Designing a minibinder against a PemK-like protein

A phenylalanine sits on a strand of the target, a PemK-like protein from Alphaproteobacteria, offering its ring to a binder alongside leucine and isoleucine side chains. Our starting design is a helical minibinder of 69 residues that lies across this surface. Every structure and binding outcome here is a prediction computed from a modeled interface, not a measurement.

Target sequence: MPIPDTVHPANRDWKASLTPGHVVRFRFPVVAEAGHQPVAKRRPCLVLEVFHLSGQRFAKLAYGTSAETRANRGCEVRVNQPDGCAAAGLDRPTRFVGARSIIVSVENPSFEHVSETGSPVMGRLDASLTGRLTVIRKRLRLGATRAKNRSTERKAQRTRTANG

Starting binder: QEDIDLTDEELFEILASQVENYDRGYRNELMDFIKILAKNFGKERIRRILRRLAEDSDFARELLEEFLQ

The two are predicted to dock like this:
């Protein structure tokens, strides 16, 4: 028999149950300069960390993109297979760029509900990607991301001095 | 209750990473996070870290100026 749908447990509890490996819908504002309009994009983001400070719960979110780029390769989780995309709530292959991550309160209004789940949680990484997630989380532990990002950026800039 | 105890170096790396990623349009969210760090770890401690970041980042200098208001 169908369960009454007056209360959806995932909808009420998503802030408390958020965990690394979840994929969430979050509005990422792009850089706005004086005289330029800000552009906010709804993006799938991979939860890398969840933690508490002063009684508030925070999540570290890695930006998700379907664009192919060569930056920050050592800090990515790629979801390419159809079953993995379905598990994560993705409609296309997506790479989550760990080096492009932000820390936000779970109360941040830029979390957007997905009608399919009744919460901002779109799904989660397939079990086959758990090892990769663990590697990325160890590399991007709180306080480690800046040094890695700078090294990658300098290397990318040096390769732009190509002759020709 | 969880209390994360972080060294000055760890706090510096957290804020450095966020300044680098947030300079793309998340100013208000980053200021909110900085204020929470100040509440949890001490306002003067966070001010010193922001001063260090401001040496290499115009964005961090702007954040420091707002933080001091």
């Amino acid at each position: 028999m169908p369960i009454p749908d007056t209360v959806h447990p995932a909808n009420r509890d998503w802030k408390a149950s958020l965990t690394p490996g979840h994929v969430v819908r979050f509005r990422f504002p792009v850089v706005a300069e004086a005289g330029h309009q800000p552009v906010a994009k709804r993006r799938p983001c991979l939860v890398l960390e969840v933690f508490h400070l002063s009684g508030q719960r925070f999540a570290k979110l890695a930006y998700g993109t379907s664009a192919e780029t060569r930056a920050n390769r050592g800090c990515e989780v790629r979801v390419n297979q159809p079953d993995g995309c379905a598990a994560a709530g993705l409609d296309r292959p997506t790479r989550f760029v760990g080096a492009r991550s932000i820390i936000v309160s779970v109360e941040n209004p830029s979390f957007e509900h997905v009608s399919e789940t009744g919460s901002p949680v779109m799904g989660r990484l397939d079990a086959s990607l758990t090892g990769r997630l663990t590697v990325i989380r160890k590399r991007l532990r709180l306080g480690a991301t800046r040094a890695k990002n700078r090294s990658t950026e300098r290397k990318a800039q040096r390769t732009r001095t190509a002759n020709g | 209750q969880e209390d994360i105890d972080l060294t000055d170096e760890e706090l510096f790396e957290i804020l450095a990473s966020q300044v680098e990623n947030y300079d793309r349009g998340y100013r208000n969210e980053l200021m909110d996070f900085i204020k929470i760090l100040a509440k949890n770890f001490g306002k003067e401690r966070i001010r010193r870290i922001l001063r260090r970041l401001a040496e290499d980042s115009d964005f961090a200098r702007e954040l420091l100026e707002e933080f001091l208001q």

That phenylalanine is target F58, and binder F33 and I36 rest against it from helix 2. Helix 1 runs past target L142, G143 and R100 to I103, and the loop between these helices reaches target P29. Each trial changes only the binder and is compared with the running best, initially the starting design.

Trial 1. Binder D32, in helix 2, has no lasting contact with the target. What does D32F do?

Prediction: The change is predicted to stabilize the complex greatly, and it enters the running best. The binder shifts, and the new ring lies against target Q56, F58 and S105. It probably covers surface that a short, charged aspartate cannot.

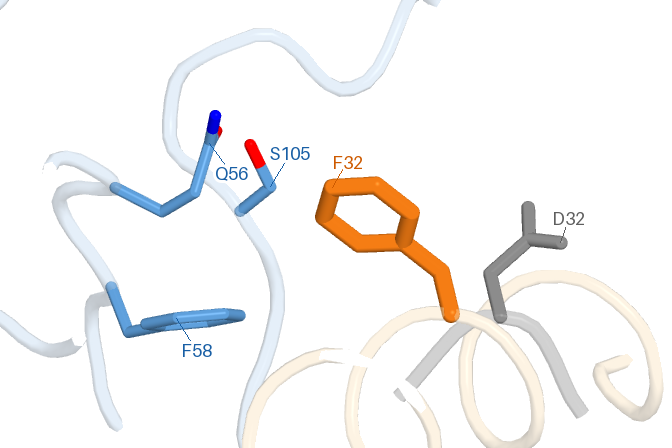
D32F with target Q56, F58 and S105, showing the old side chain in gray, the new one in orange and target residues in blue. Dashes in these pictures mark polar contacts in a single prediction; the description keeps to bonds found in a majority of the models.

Trial 2. Binder F32 now touches target Q56, F58 and S105. What follows from F32L, which substitutes another hydrophobic residue?

Prediction: Predicted binding is much weaker, so F32 stays. Leucine finds no stable contact, and the binder shifts. Hydrophobicity alone seems insufficient here without the reach and flat face of the phenyl ring.

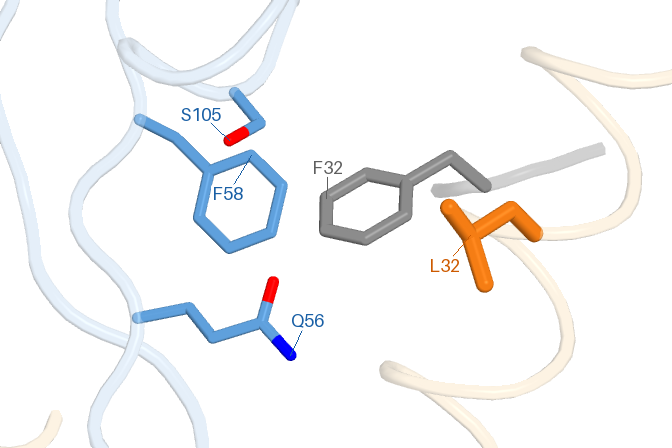
F32L beside target Q56, F58 and S105.

Trial 3. Binder E29 grazes target N108, F32 covers its patch at target F58, N40 hydrogen-bonds to target S54, and K43 in helix 3 has no regular partner. How do E29V, F32S, N40Q and K43R fare together?

Prediction: The set is predicted to destabilize the complex greatly and is dropped. Binder Q40 still bonds to target S54, V29 only brushes the target, and S32 and R43 hold no contact. Losing the ring is the likeliest cause, though this trial does not isolate it.

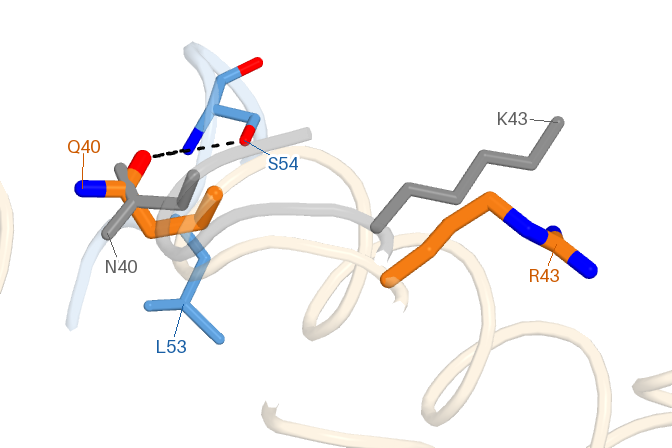
N40Q and K43R, with target L53 and S54.

Trial 4. In helix 1, binder E13 only skims target A144. What happens with E13N?

Prediction: Predicted binding is stronger, and N13 joins the running best. It fits against target G143 and A144 and hydrogen-bonds to the G143 backbone. A plausible reason is that an amide can donate a hydrogen bond to a backbone carbonyl, which a charged glutamate cannot.

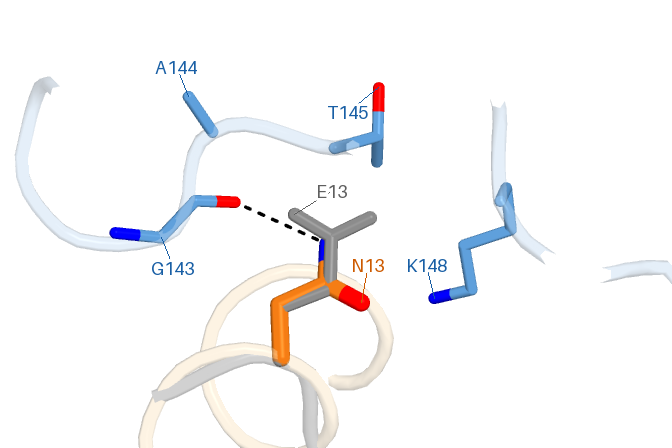
E13N, with the old binder overlaid on the new pose, near target G143, A144, T145 and K148.

Trial 5. Binder E9, E10 and Y26 touch target K148, G143 and P29 respectively, while binder E20 has no lasting contact. What comes of E9Y, E10R, E20M and Y26H?

Prediction: Much weaker predicted binding leaves the running best as it is. Binder Y9 and H26 keep their partners and M20 gains none, but R10 lands near target R141 and the binder shifts. Repulsion between the arginines may contribute, as may removing glutamates near a basic stretch of the target.

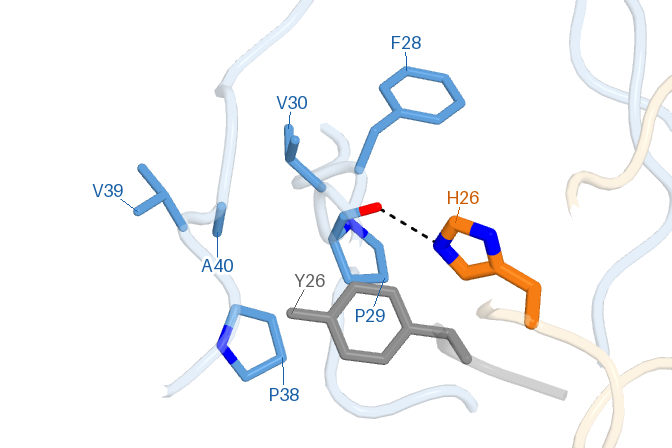
Y26H among target F28, P29, V30, P38, V39 and A40.

Trial 6. Binder F12, in helix 1, does not consistently touch the target. What is the effect of F12E?

Prediction: This change is predicted to destabilize the complex, so F12 remains. The glutamate makes no contact either, and binder N21 loses its packing against target R100. The contacts do not readily explain this; perhaps F12 supports the binder's own fold.

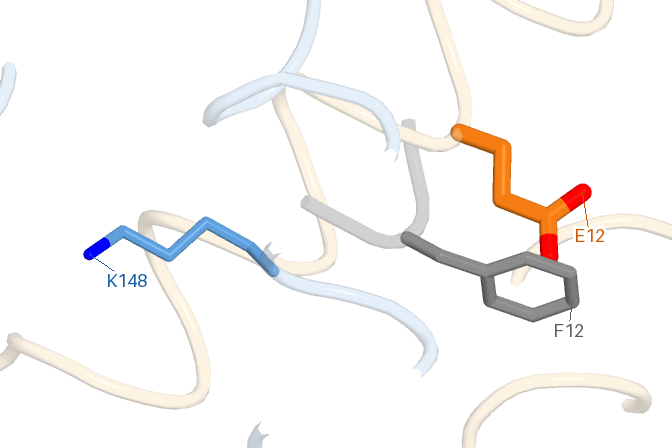
F12E, shown with target K148.

Trial 7. Binder L6 has no regular target partner, E10 touches target G143, Y26 meets target P29, and F32 lies on the target F58 patch. Where do L6Q, E10Q, Y26F and F32V lead?

Prediction: Predicted binding is far weaker, and none is kept. The binder takes a different pose, with its Q10 on target L53 and its F26 on target F28 and R100 to I102. Binder Q6 and V32 hold no contact. Losing F32 may free the binder to move, but the other changes could share responsibility.

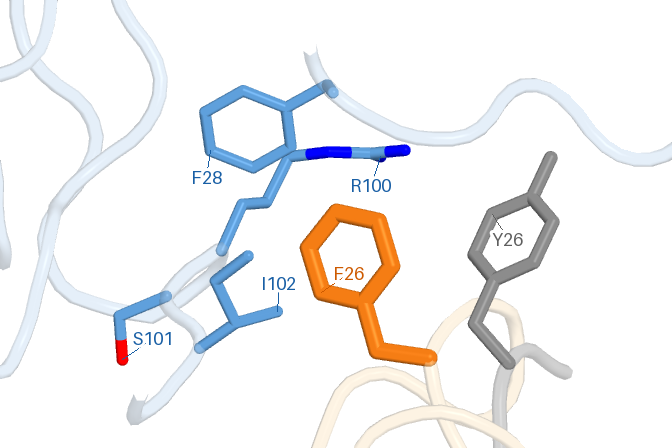
Y26F, with the old binder overlaid on the new pose, beside target F28, R100, S101 and I102.

Trial 8. Binder F33, in helix 2, spans target F58 and I103. How does F33I compare?

Prediction: Isoleucine is predicted to destabilize the complex greatly, so F33 stays. The new residue reaches target F58 but not I103, and as the binder shifts, its F32 and I36 part from target Q56. A new salt bridge from binder E10 to target R141 does not make up the loss. The ring probably bridges a gap too wide for isoleucine.

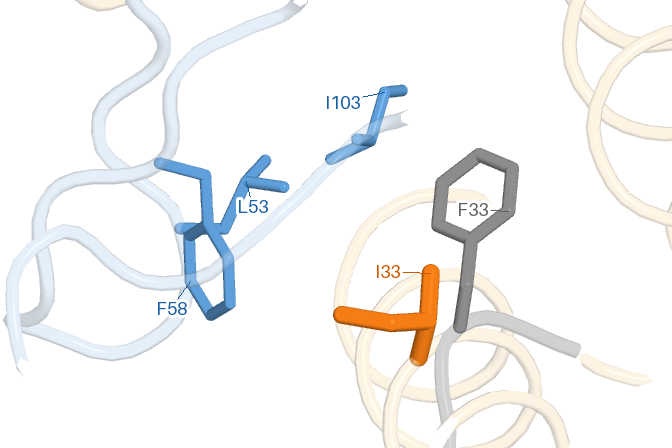
F33I next to target L53, F58 and I103.

Trial 9. Binder E10 touches target G143, and I14 touches target L142 and G143. Binder N21 rests on target R100 and bonds to the backbone of target A99 and S101, while E55 in helix 3 has no partner. What about E10M, I14M, N21H and E55P?

Prediction: The set gives much weaker predicted binding and is discarded. In a shifted pose, binder H21 keeps target R100 but loses the backbone bonds, M14 moves to target I103, and M10 and P55 lack contacts. The lost bonds may matter, and proline may also disturb helix 3.

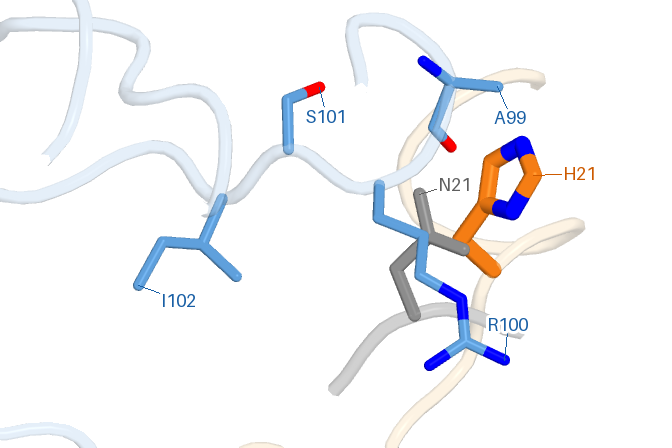
N21H with target A99, R100, S101 and I102.

Trial 10. Binder D23, in the loop after helix 1, brushes target V31. What does D23G bring?

Prediction: Predicted binding is about the same, and the running best keeps D23. Glycine makes no contact. Binder Y26 gains hydrogen bonds to target R27 and S110 while binder N40 loses its bond to the backbone of target S54, so gains and losses may cancel.

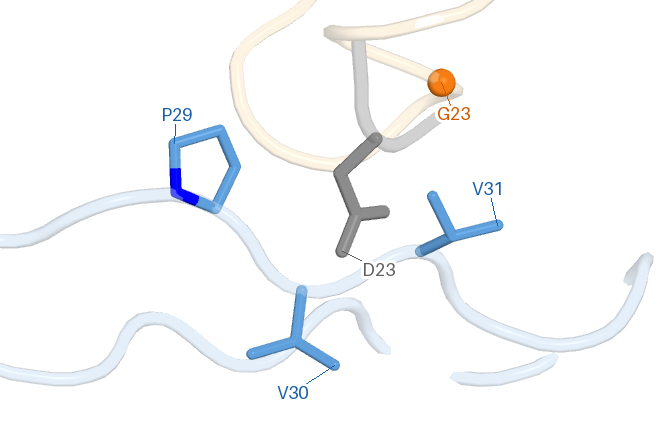
D23G near target P29, V30 and V31.

Trial 11. Binder S17 and G25 have no lasting contacts, E29 grazes target N108, and N40 touches target L53 and bonds to target S54. What results from S17D, G25Y, E29S and N40H?

Prediction: Together they are predicted to stabilize the complex, and all four are carried forward. Binder D17 forms a salt bridge with target R146, Y25 lies against target P38, and S29 hydrogen-bonds to target N108. Binder H40 keeps target L53 and the S54 side chain but loses the backbone bond. Charge pairing and a ring against proline could both help, though no single change can be credited.

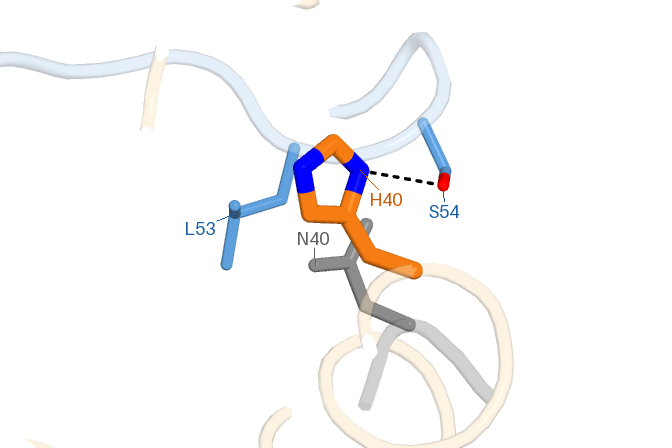
N40H beside target L53 and S54.

Trial 12. Binder D17, in helix 1, now pairs with target R146. How does D17Y fare?

Prediction: Predicted binding is weaker, so D17 stays. Tyrosine touches target A99 and R146 and bonds to the backbone of target G98 and A99. However, the salt bridge goes, as does the bond from binder Q18 to target S101. The charge pair appears to be worth more than the added contacts.

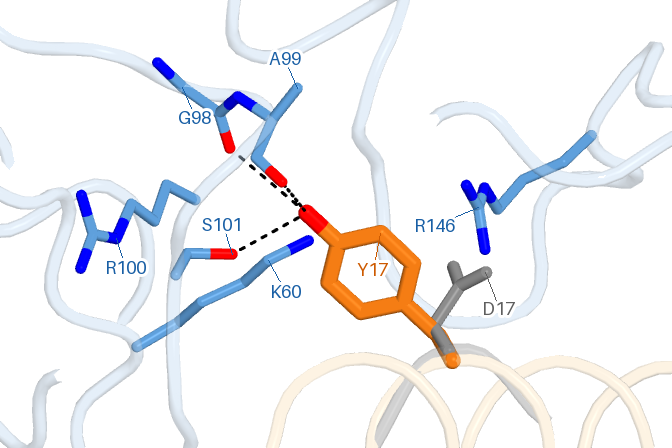
D17Y among target K60, G98, A99, R100, S101 and R146.

Trial 13. Binder E10 rests against target G143. What does E10Q do on its own?

Prediction: Predicted binding is essentially unchanged, and E10 is retained. Glutamine keeps the same contact, while binder N13 and A16 gain contacts with target R146. A negative charge at position 10 therefore seems dispensable.

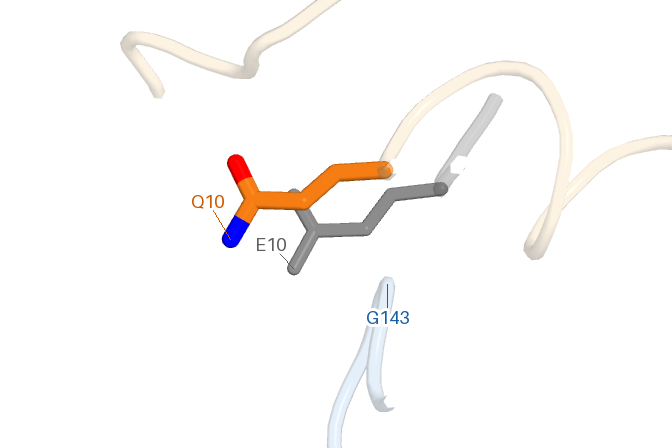
E10Q with target G143.

Trial 14. Binder Y22 touches target I102 and bonds to the backbone of target I103, and Y25 meets target P38. Binder F32 and F33 together cover target F51, Q56, F58, I103 and S105. What follows from Y22F, Y25E, F32H and F33M?

Prediction: The combination is predicted to destabilize the complex greatly and is set aside. Binder F22 keeps target I102 without the hydrogen bond, E25 merely skims the target, H32 holds no contact, and M33 retains only target I103. Earlier single changes point to the two phenylalanines, though all four losses may count.

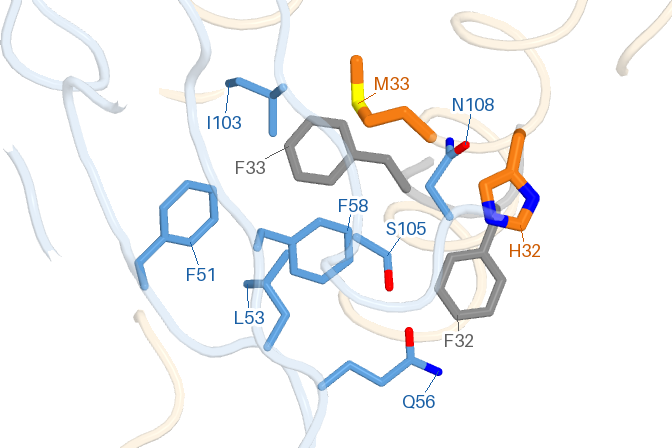
F33M and F32H with target F51, L53, Q56, F58, I103, S105 and N108.

Trial 15. Binder Y22 lies against target I102 and bonds to the backbone of target I103. What happens with Y22P in this loop?

Prediction: Proline makes predicted binding weaker, so Y22 remains. The position loses its contacts, the binder shifts, and its E10 and I14 leave target G143. Proline probably lacks the reach, and its restricted backbone may reshape the loop.

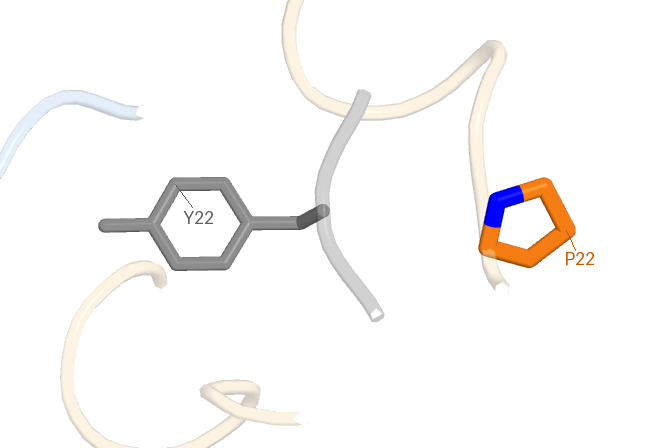
Y22P, with the old binder overlaid on the new pose.

Trial 16. Binder E9, in helix 1, lightly touches target T145. What is the effect of E9H?

Prediction: Predicted binding holds roughly level, and E9 stays. Histidine hydrogen-bonds to target T145, and binder Q1 and D23 gain contacts with target H52 and P38 respectively. These do not explain the flat result, although an exposed hydrogen bond may simply replace one with water.

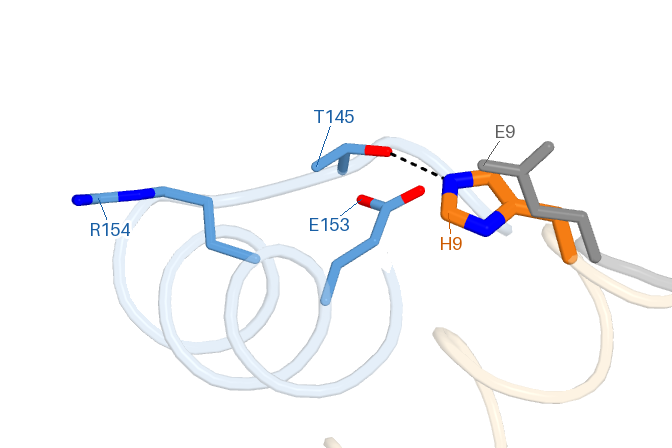
E9H near target T145, E153 and R154.

The best design overall comes from trial 11 and carries E13N, S17D, G25Y, E29S, D32F and N40H. Its predicted binding is much stronger than that of the starting design, and its interface is modeled with confidence.

Final binder: QEDIDLTDEELFNILADQVENYDRYYRNSLMFFIKILAKHFGKERIRRILRRLAEDSDFARELLEEFLQ

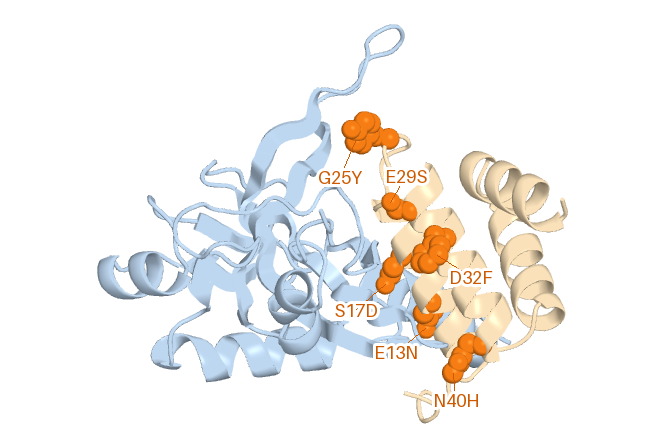
The whole final complex, with the target pale blue, the binder pale orange and side chains that differ from the start as orange spheres.

What does this target want from a binder? The predictions most clearly favor phenylalanines at binder positions 32 and 33, covering target F58 and its neighbors. Beside them, hydrophobic binder I36, L37 and F41 meet target L53, though these positions are untested.

Along helix 1, the predictions favor asparagine at 13 for the backbone of target G143, and aspartate over tyrosine at 17 for target R146. Binder Q18, N21 and the loop residue Y22 hydrogen-bond to the target backbone between A99 and I103, which suggests keeping their amide and hydroxyl groups. Binder Y25, S29 and H40 are supported only as part of a group.

The predictions disfavor smaller or aliphatic replacements at binder 32 and 33, proline at 22 and glutamate at 12, even though position 12 has no lasting target contact. Less certainly, they also argue against a positive charge at binder 10, close to target R141.